What stands out on this target is a phenylalanine at the start of a helix, available for a binder to cover and followed closely by several leucines. The target is a Peptidase S51-like protein from Bacillales, and the sequence used here may be only one domain of it.

Target sequence: MSKILLTSNGFFTDVIKQHFLQLIKGHLASKKATIITTASQQKQTNKFAIKAKEDLLRMGFNQVDFTDVEFDKPDSLENYDVIYINGGNPFYLLYHLKKSGADSILKKLAKQDIVFVGVVLEQLFLDKT

The binder was a 63-residue minibinder with three helices, and helices 2 and 3 made most of the contacts.

Starting binder: MNFDEKKIERILEKAKKYSDNPILAFYIAANMAVPEMASTPEEKEELALFFSELFNEYLEEQQ

Predicted structure:
């Protein structure tokens, strides 16, 4: 069975990083992650998605990709040990998950040994300018 | 820390009407509950983590 971590802060805090690492079994160097960027109109250029990719790579993941189910085939989601759902509009995300068939794939993956991370709401941290 | 559990249950039941996929239902439920029921960044994170526990418990019960 899969595990989920829902967070409003993503990996901005060490507490959330430690929770996440406790869910993962085995060596990170053998693990692949993808970041679902669909909820943001900025997609893979979203600064929080970019930071999440940097954080996962710094943790030691072998491969970290972006997936946008609005335009990408969702079958690739089956290739990952970690699925990170980036923040944005949750209903826009839901619509495209259903339209692409990714929702059925995620339902299947929930029965496997996968770690899901979901960012709830937009990040609350403002630019420090 | 003391979240209204009956309100959380109602939000979760509403979210389940959007999807029969439990990952999506809990994700939607958390996105509805957090802005409605939490005001500080700390409260929002605590509530999101609470939905994580609810979902992981739900998955274990499906075994």

The phenylalanine is Phe91, with Leu93, Leu94 and Leu97 behind it. Elsewhere the site offered the target's Ile4 and Leu6 on a strand, a polar stretch at Thr7, Ser8 and Asn9, and lysines at 3, 98 and 107. All structures and effects here were computed by a prediction model, and none was checked by experiment. Each variant was built on the running best and compared with it.

The first variant was E45R, on binder helix 3. Glu45 hydrogen-bonded to the target's Thr7, Ser8 and Asn9 and packed against Ile16. Adding E45R to the binder was predicted to make binding weaker, so the starting design stayed the running best. Arg45 kept only the Ile16 packing. The likely reason is the loss of that whole set of polar contacts.

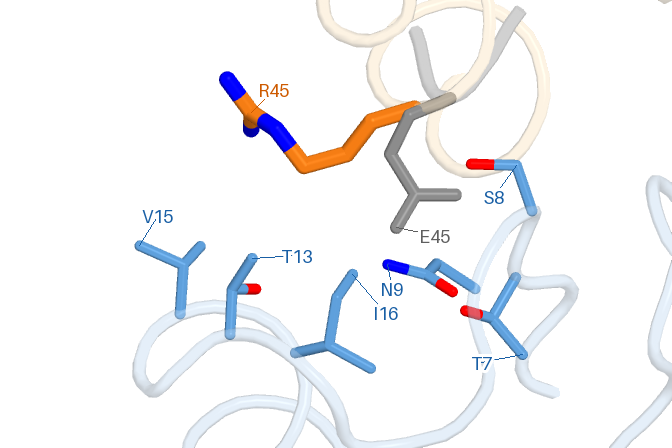
Close-up of E45R, with the old side chain in gray, the new one in orange and target residues including Thr7, Ser8, Asn9 and Ile16 in blue. The close-ups each come from a single predicted structure, whose polar contacts are dashed; the text follows the consensus of the predictions, so the two can differ.

Next came two swaps together, N31H and F55Y. Asn31 on helix 2 packed on the target's Pro90 and Val120, while Phe55 on helix 3 packed on Ile4. Predicted affinity for the target improved, and both swaps were carried forward. His31 packed on the same two residues. Tyr55 kept Ile4, added packing on Lys3 and hydrogen-bonded to Ser2. The new hydroxyl may have helped, but the pair was not separated.

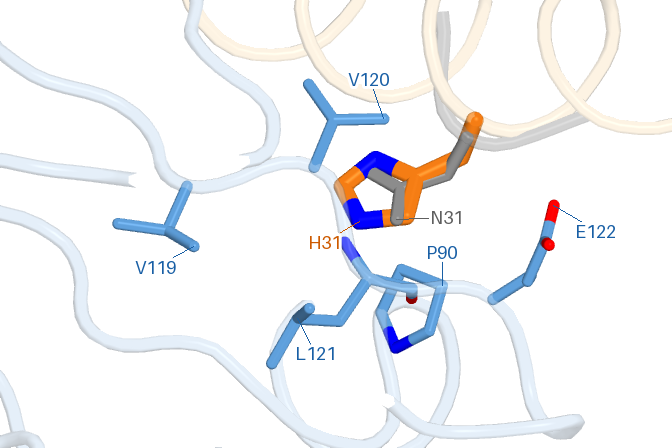
Close-up of N31H, with the target's Pro90, Val119, Val120, Leu121 and Glu122.

P41K changed a helix 3 residue that only grazed the target's Ser8. For binding to the target, the swap was predicted to be inconsequential, and it was not kept. Lys41 made equally faint contact with Ser8 and Phe125. A position this far out at the edge probably had little to gain or lose.

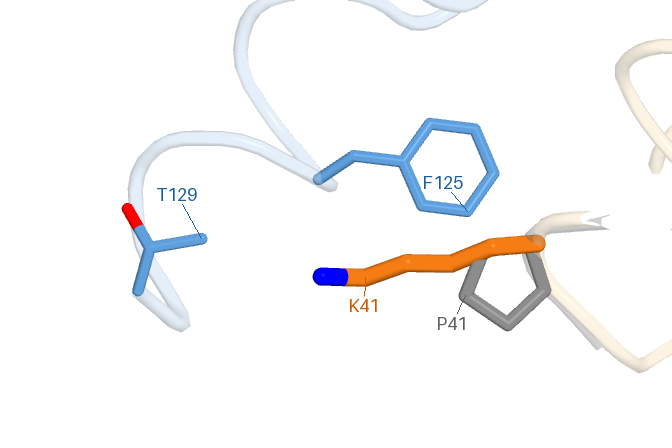
Close-up of P41K, with the target's Phe125 and Thr129.

L24M was tried on helix 2, where Leu24 packed on the target's Leu97 and Asp103. Adding it was predicted to make binding tighter, and Met24 joined the running best. The new side chain packed on Leu93, Leu94 and Leu97. Methionine is long and nonpolar, which plausibly suited this row of leucines better.

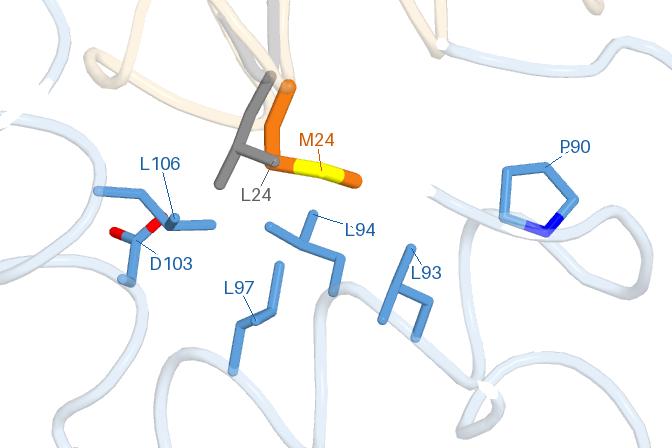
Close-up of L24M, with the target's Leu93, Leu94, Leu97 and Asp103 among the residues drawn.

The following variant combined P35N, E45T and S52L. Pro35 had no steady target contact, Glu45 held its hydrogen bonds to Thr7, Ser8 and Asn9, and Ser52 packed on Ile4 and hydrogen-bonded to the backbone of Leu6. Predicted affinity was greatly reduced, and all three swaps were dropped. Thr45 packed only on Val15 and Ile16, Leu52 shifted to Leu23, and Asn35 just grazed Glu122. Lost polar contacts at 45 and 52 are the likeliest cause, though their shares can't be split.

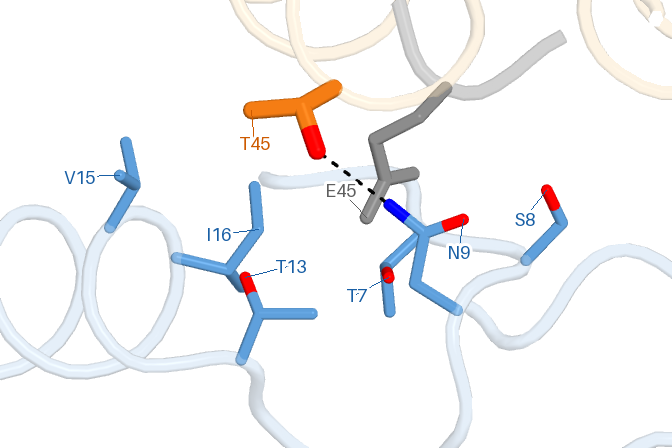
Close-up of E45T, with target residues including Thr7, Ser8, Asn9 and Ile16.

Another triple followed: Y18N, L49F and S52R. Tyr18 on helix 1 packed on the target's Phe91, and its backbone hydrogen-bonded to Lys98. Leu49 packed on Ile16, and Ser52 was still bonded to the backbone of Leu6. For binding to the target, the set was predicted to be harmful, and the running best stood. Asn18 lost Phe91, Phe49 moved to Leu5 and His19, and Arg52 kept Ile4 but not its hydrogen bond. Any of these losses could have contributed.

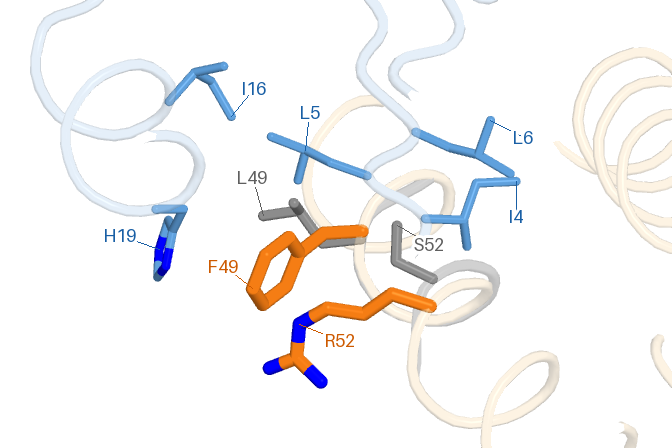
Close-up of L49F and S52R, with the target's Ile4, Leu5, Leu6, Ile16 and His19.

A48I enlarged a small helix 3 residue that packed on the target's Leu6 and Thr7. Adding it was predicted to make essentially no difference to binding, so Ala48 stayed. Ile48 also reached Ser8 and Val120, but Glu45 lost its bond to Asn9 and Tyr27 lost one to the backbone of Asn86. The extra packing may simply have been offset by those losses.

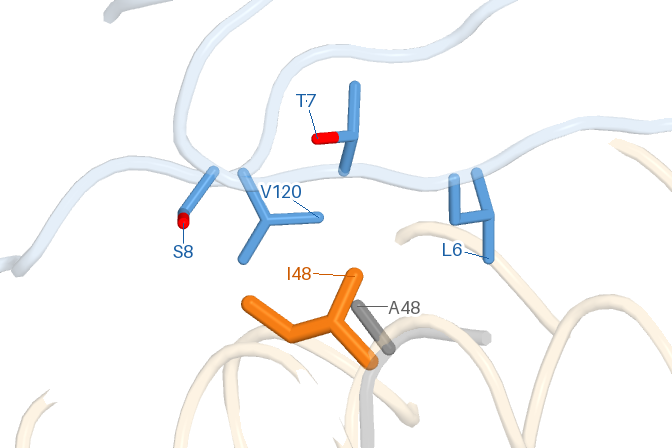
Close-up of A48I, with the target's Leu6, Thr7, Ser8 and Val120.

Y18E was tested alone, replacing the tyrosine that packed on Phe91. Predicted affinity was about unchanged, and the swap was not carried forward. Glu18 still packed on Phe91, and its backbone still bonded to Lys98. Keeping both contacts probably explains the flat result.

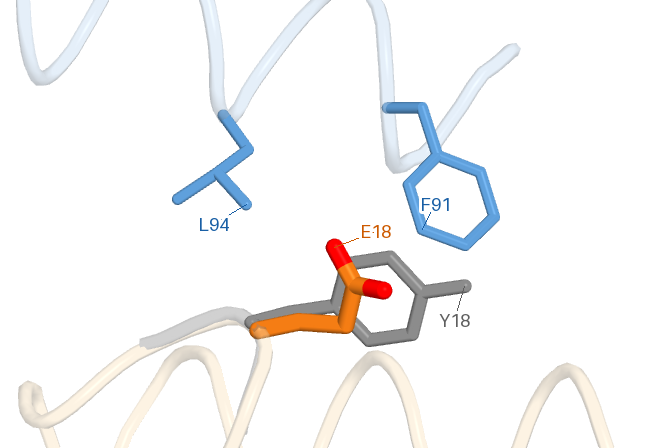
Close-up of Y18E, with the target's Phe91 and Leu94.

V34A trimmed a helix 2 residue with no steady target contact in the running best. For binding to the target, it was predicted to be inconsequential, and Val34 was retained. Ala34 only brushed Glu122. With so little contact there beforehand, removing bulk likely cost little.

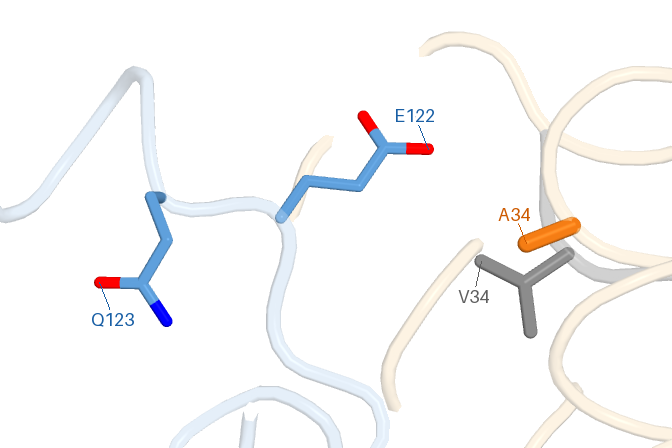
Close-up of V34A, with the target's Glu122 and Gln123.

F26R put a charge on helix 2 where Phe26 had touched the target's Leu6 only lightly. Adding it was predicted to leave binding much as it was, and the running best did not change. Arg26 touched Leu6 just as lightly, so this side chain probably did little at the interface either way.

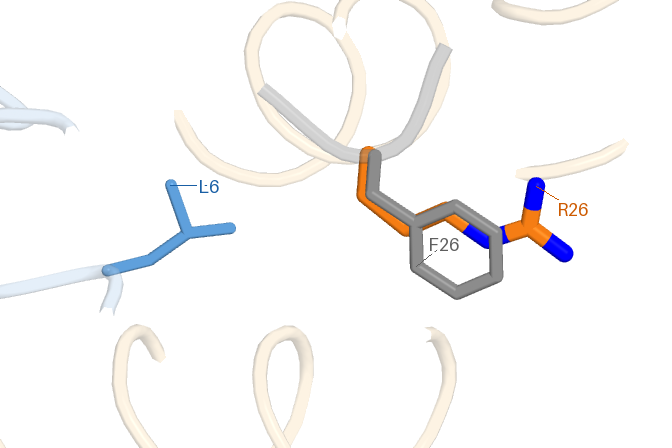
Close-up of F26R, with the target's Leu6.

Y18K returned to the residue over Phe91, this time with a positive charge. Predicted affinity was again about unchanged, and Tyr18 stayed. Lys18 kept the Phe91 packing and the backbone bond to Lys98. Since Glu18 and Lys18 fared alike, the sign of the charge seemed to matter little here.

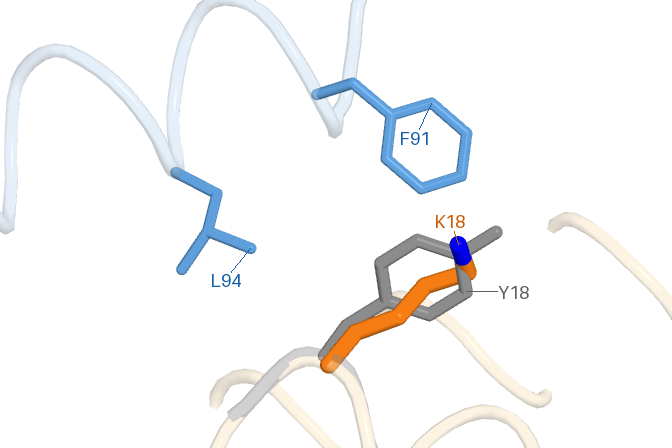
Close-up of Y18K, with the target's Phe91 and Leu94.

I23V shortened a helix 2 residue that packed on the target's Leu106, Ala110 and Phe116. For binding to the target, it was predicted to be beneficial, and Val23 was carried forward. Yet Val23 packed on Phe116 alone, so the contacts don't explain the gain.

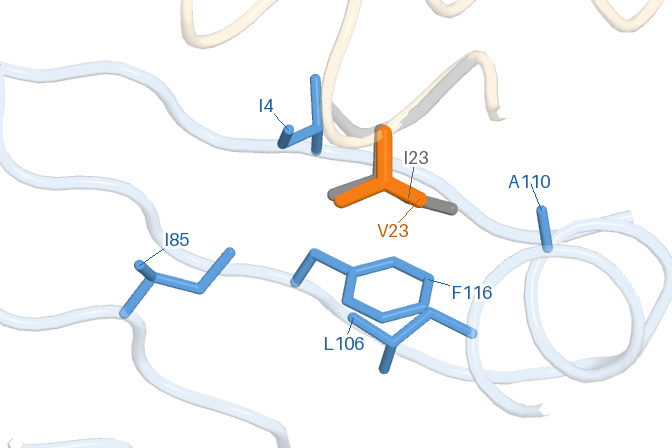
Close-up of I23V, with target residues including Leu106, Ala110 and Phe116.

H31R and Y55L were then swapped in together. His31 packed on the target's Pro90, Val120 and Leu121 and bonded to the backbone of Leu121; Tyr55 bonded to Ser2 and packed on Lys3 and Ile4. Adding the pair was predicted to make binding much weaker, and neither swap was kept. Arg31 gained bonds to the backbones of Gly88 and Val120, but Leu55 held only Ile4. Losing the tyrosine's polar contact may have hurt, although the arginine can't be cleared.

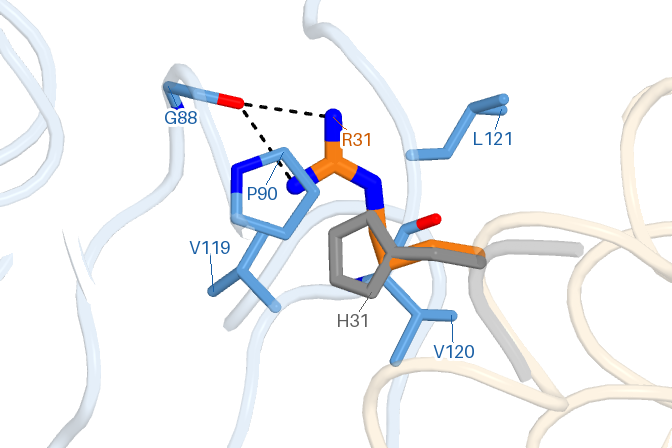
Close-up of H31R, with the target's Gly88, Pro90, Val119, Val120 and Leu121.

The next variant carried Y18I, F51Y and L59M. Tyr18 had its usual contacts with Phe91 and Lys98, Phe51 on helix 3 scarcely met Leu6, and Leu59 packed on Ser2. Predicted affinity improved, and all three swaps entered the running best. Ile18 kept Phe91 without the backbone bond, Tyr51 changed little, and Met59 packed on Met1 and Ala110. The longer nonpolar side chain at 59 may have helped, but no swap was isolated.

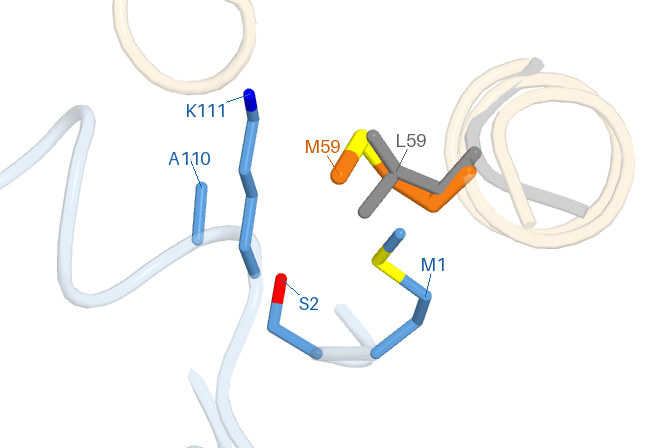
Close-up of L59M, with the target's Met1, Ser2, Ala110 and Lys111.

Y27F removed one hydroxyl from helix 2. Tyr27 packed on the target's Leu6, Ile85, Pro90 and Gly118 and bonded to the backbones of Asn86 and Val119. For binding to the target, the swap was predicted to be inconsequential, and Tyr27 remained. Phe27 lost both bonds and Leu6 but kept the other packing, which suggests the aromatic ring mattered more than the hydroxyl.

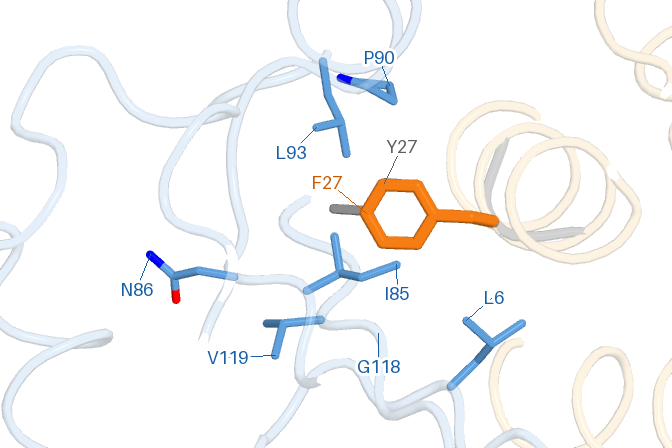
Close-up of Y27F, with target residues including Leu6, Ile85, Asn86, Pro90 and Val119.

H31I replaced the histidine packed on the target's Pro90 and Val120. Adding it was predicted to make no real difference to binding, so His31 stayed. Ile31 packed on the same two residues, which probably accounts for the near tie.

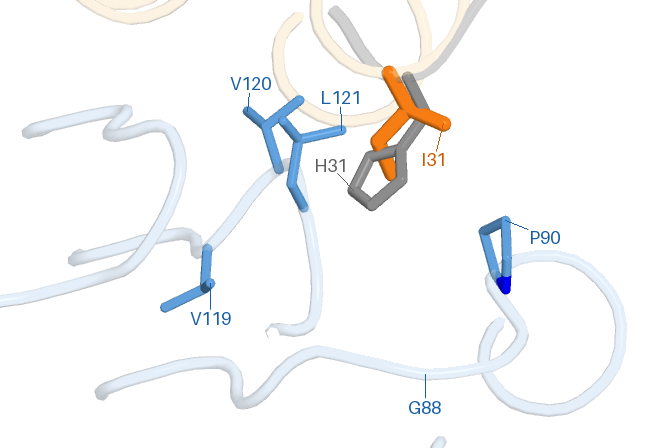
Close-up of H31I, with the target's Gly88, Pro90, Val119, Val120 and Leu121.

I18M and S52R were paired. Ile18 packed on Phe91; Ser52 packed on Ile4 and bonded to the backbone of Leu6. Predicted affinity was greatly reduced, and the running best held. Met18 kept Phe91 and regained a backbone bond to Lys98. Arg52 packed on Ile4 and Leu5 but lost the bond to Leu6, which makes it the likelier culprit, though not a proven one.

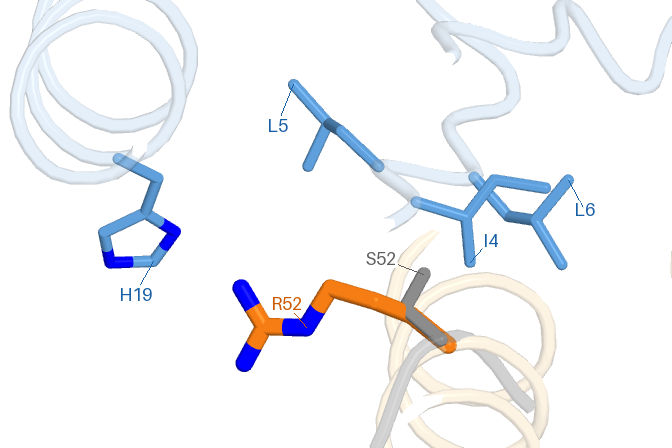
Close-up of S52R, with the target's Ile4, Leu5, Leu6 and His19.

That left the variant with Y18I, F51Y and L59M as the overall best. It differed from the start by seven swaps, the others being N31H, F55Y, L24M and I23V, and its predicted affinity was far better.

Final binder: MNFDEKKIERILEKAKKISDNPVMAFYIAAHMAVPEMASTPEEKEELALFYSELYNEYMEEQQ

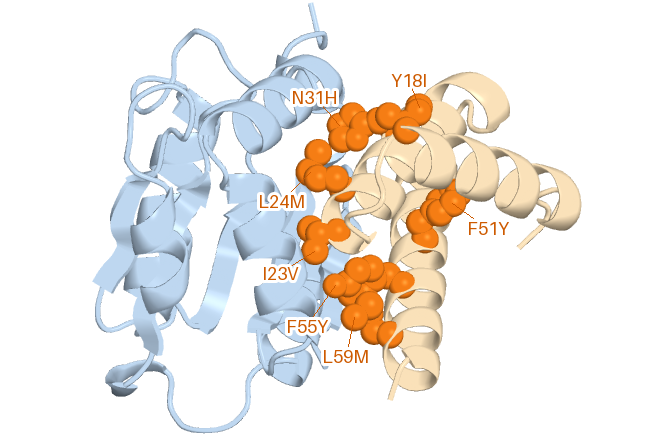
The whole final complex, with the target in pale blue, the binder in pale orange and the side chains that differ from the start as orange spheres.

So what does this target want? The predictions favor a glutamate at binder position 45, facing Thr7, Ser8 and Asn9; both replacements lost those hydrogen bonds, and arginine was worse on its own. They also favor a small polar serine at 52, bonded to the backbone of Leu6. Every variant that replaced it came out worse, but always alongside other swaps.

Position 24 wants a long nonpolar side chain against Leu93, Leu94 and Leu97, and methionine did best. At 23, valine beat isoleucine for reasons the contacts don't show. Tyrosine at 55, near Ser2 and Lys3, looks favorable, again only from paired swaps. Position 27 needs its aromatic ring more than its hydroxyl.

Other positions were forgiving. Position 18 accepted several side chains that kept touching Phe91, and 31 took histidine or isoleucine against Pro90 and Val120. Positions 26, 34, 41 and 48 hardly responded to the single swaps tried. The main things to avoid are giving up the polar contacts at 45 and putting bulk at 52.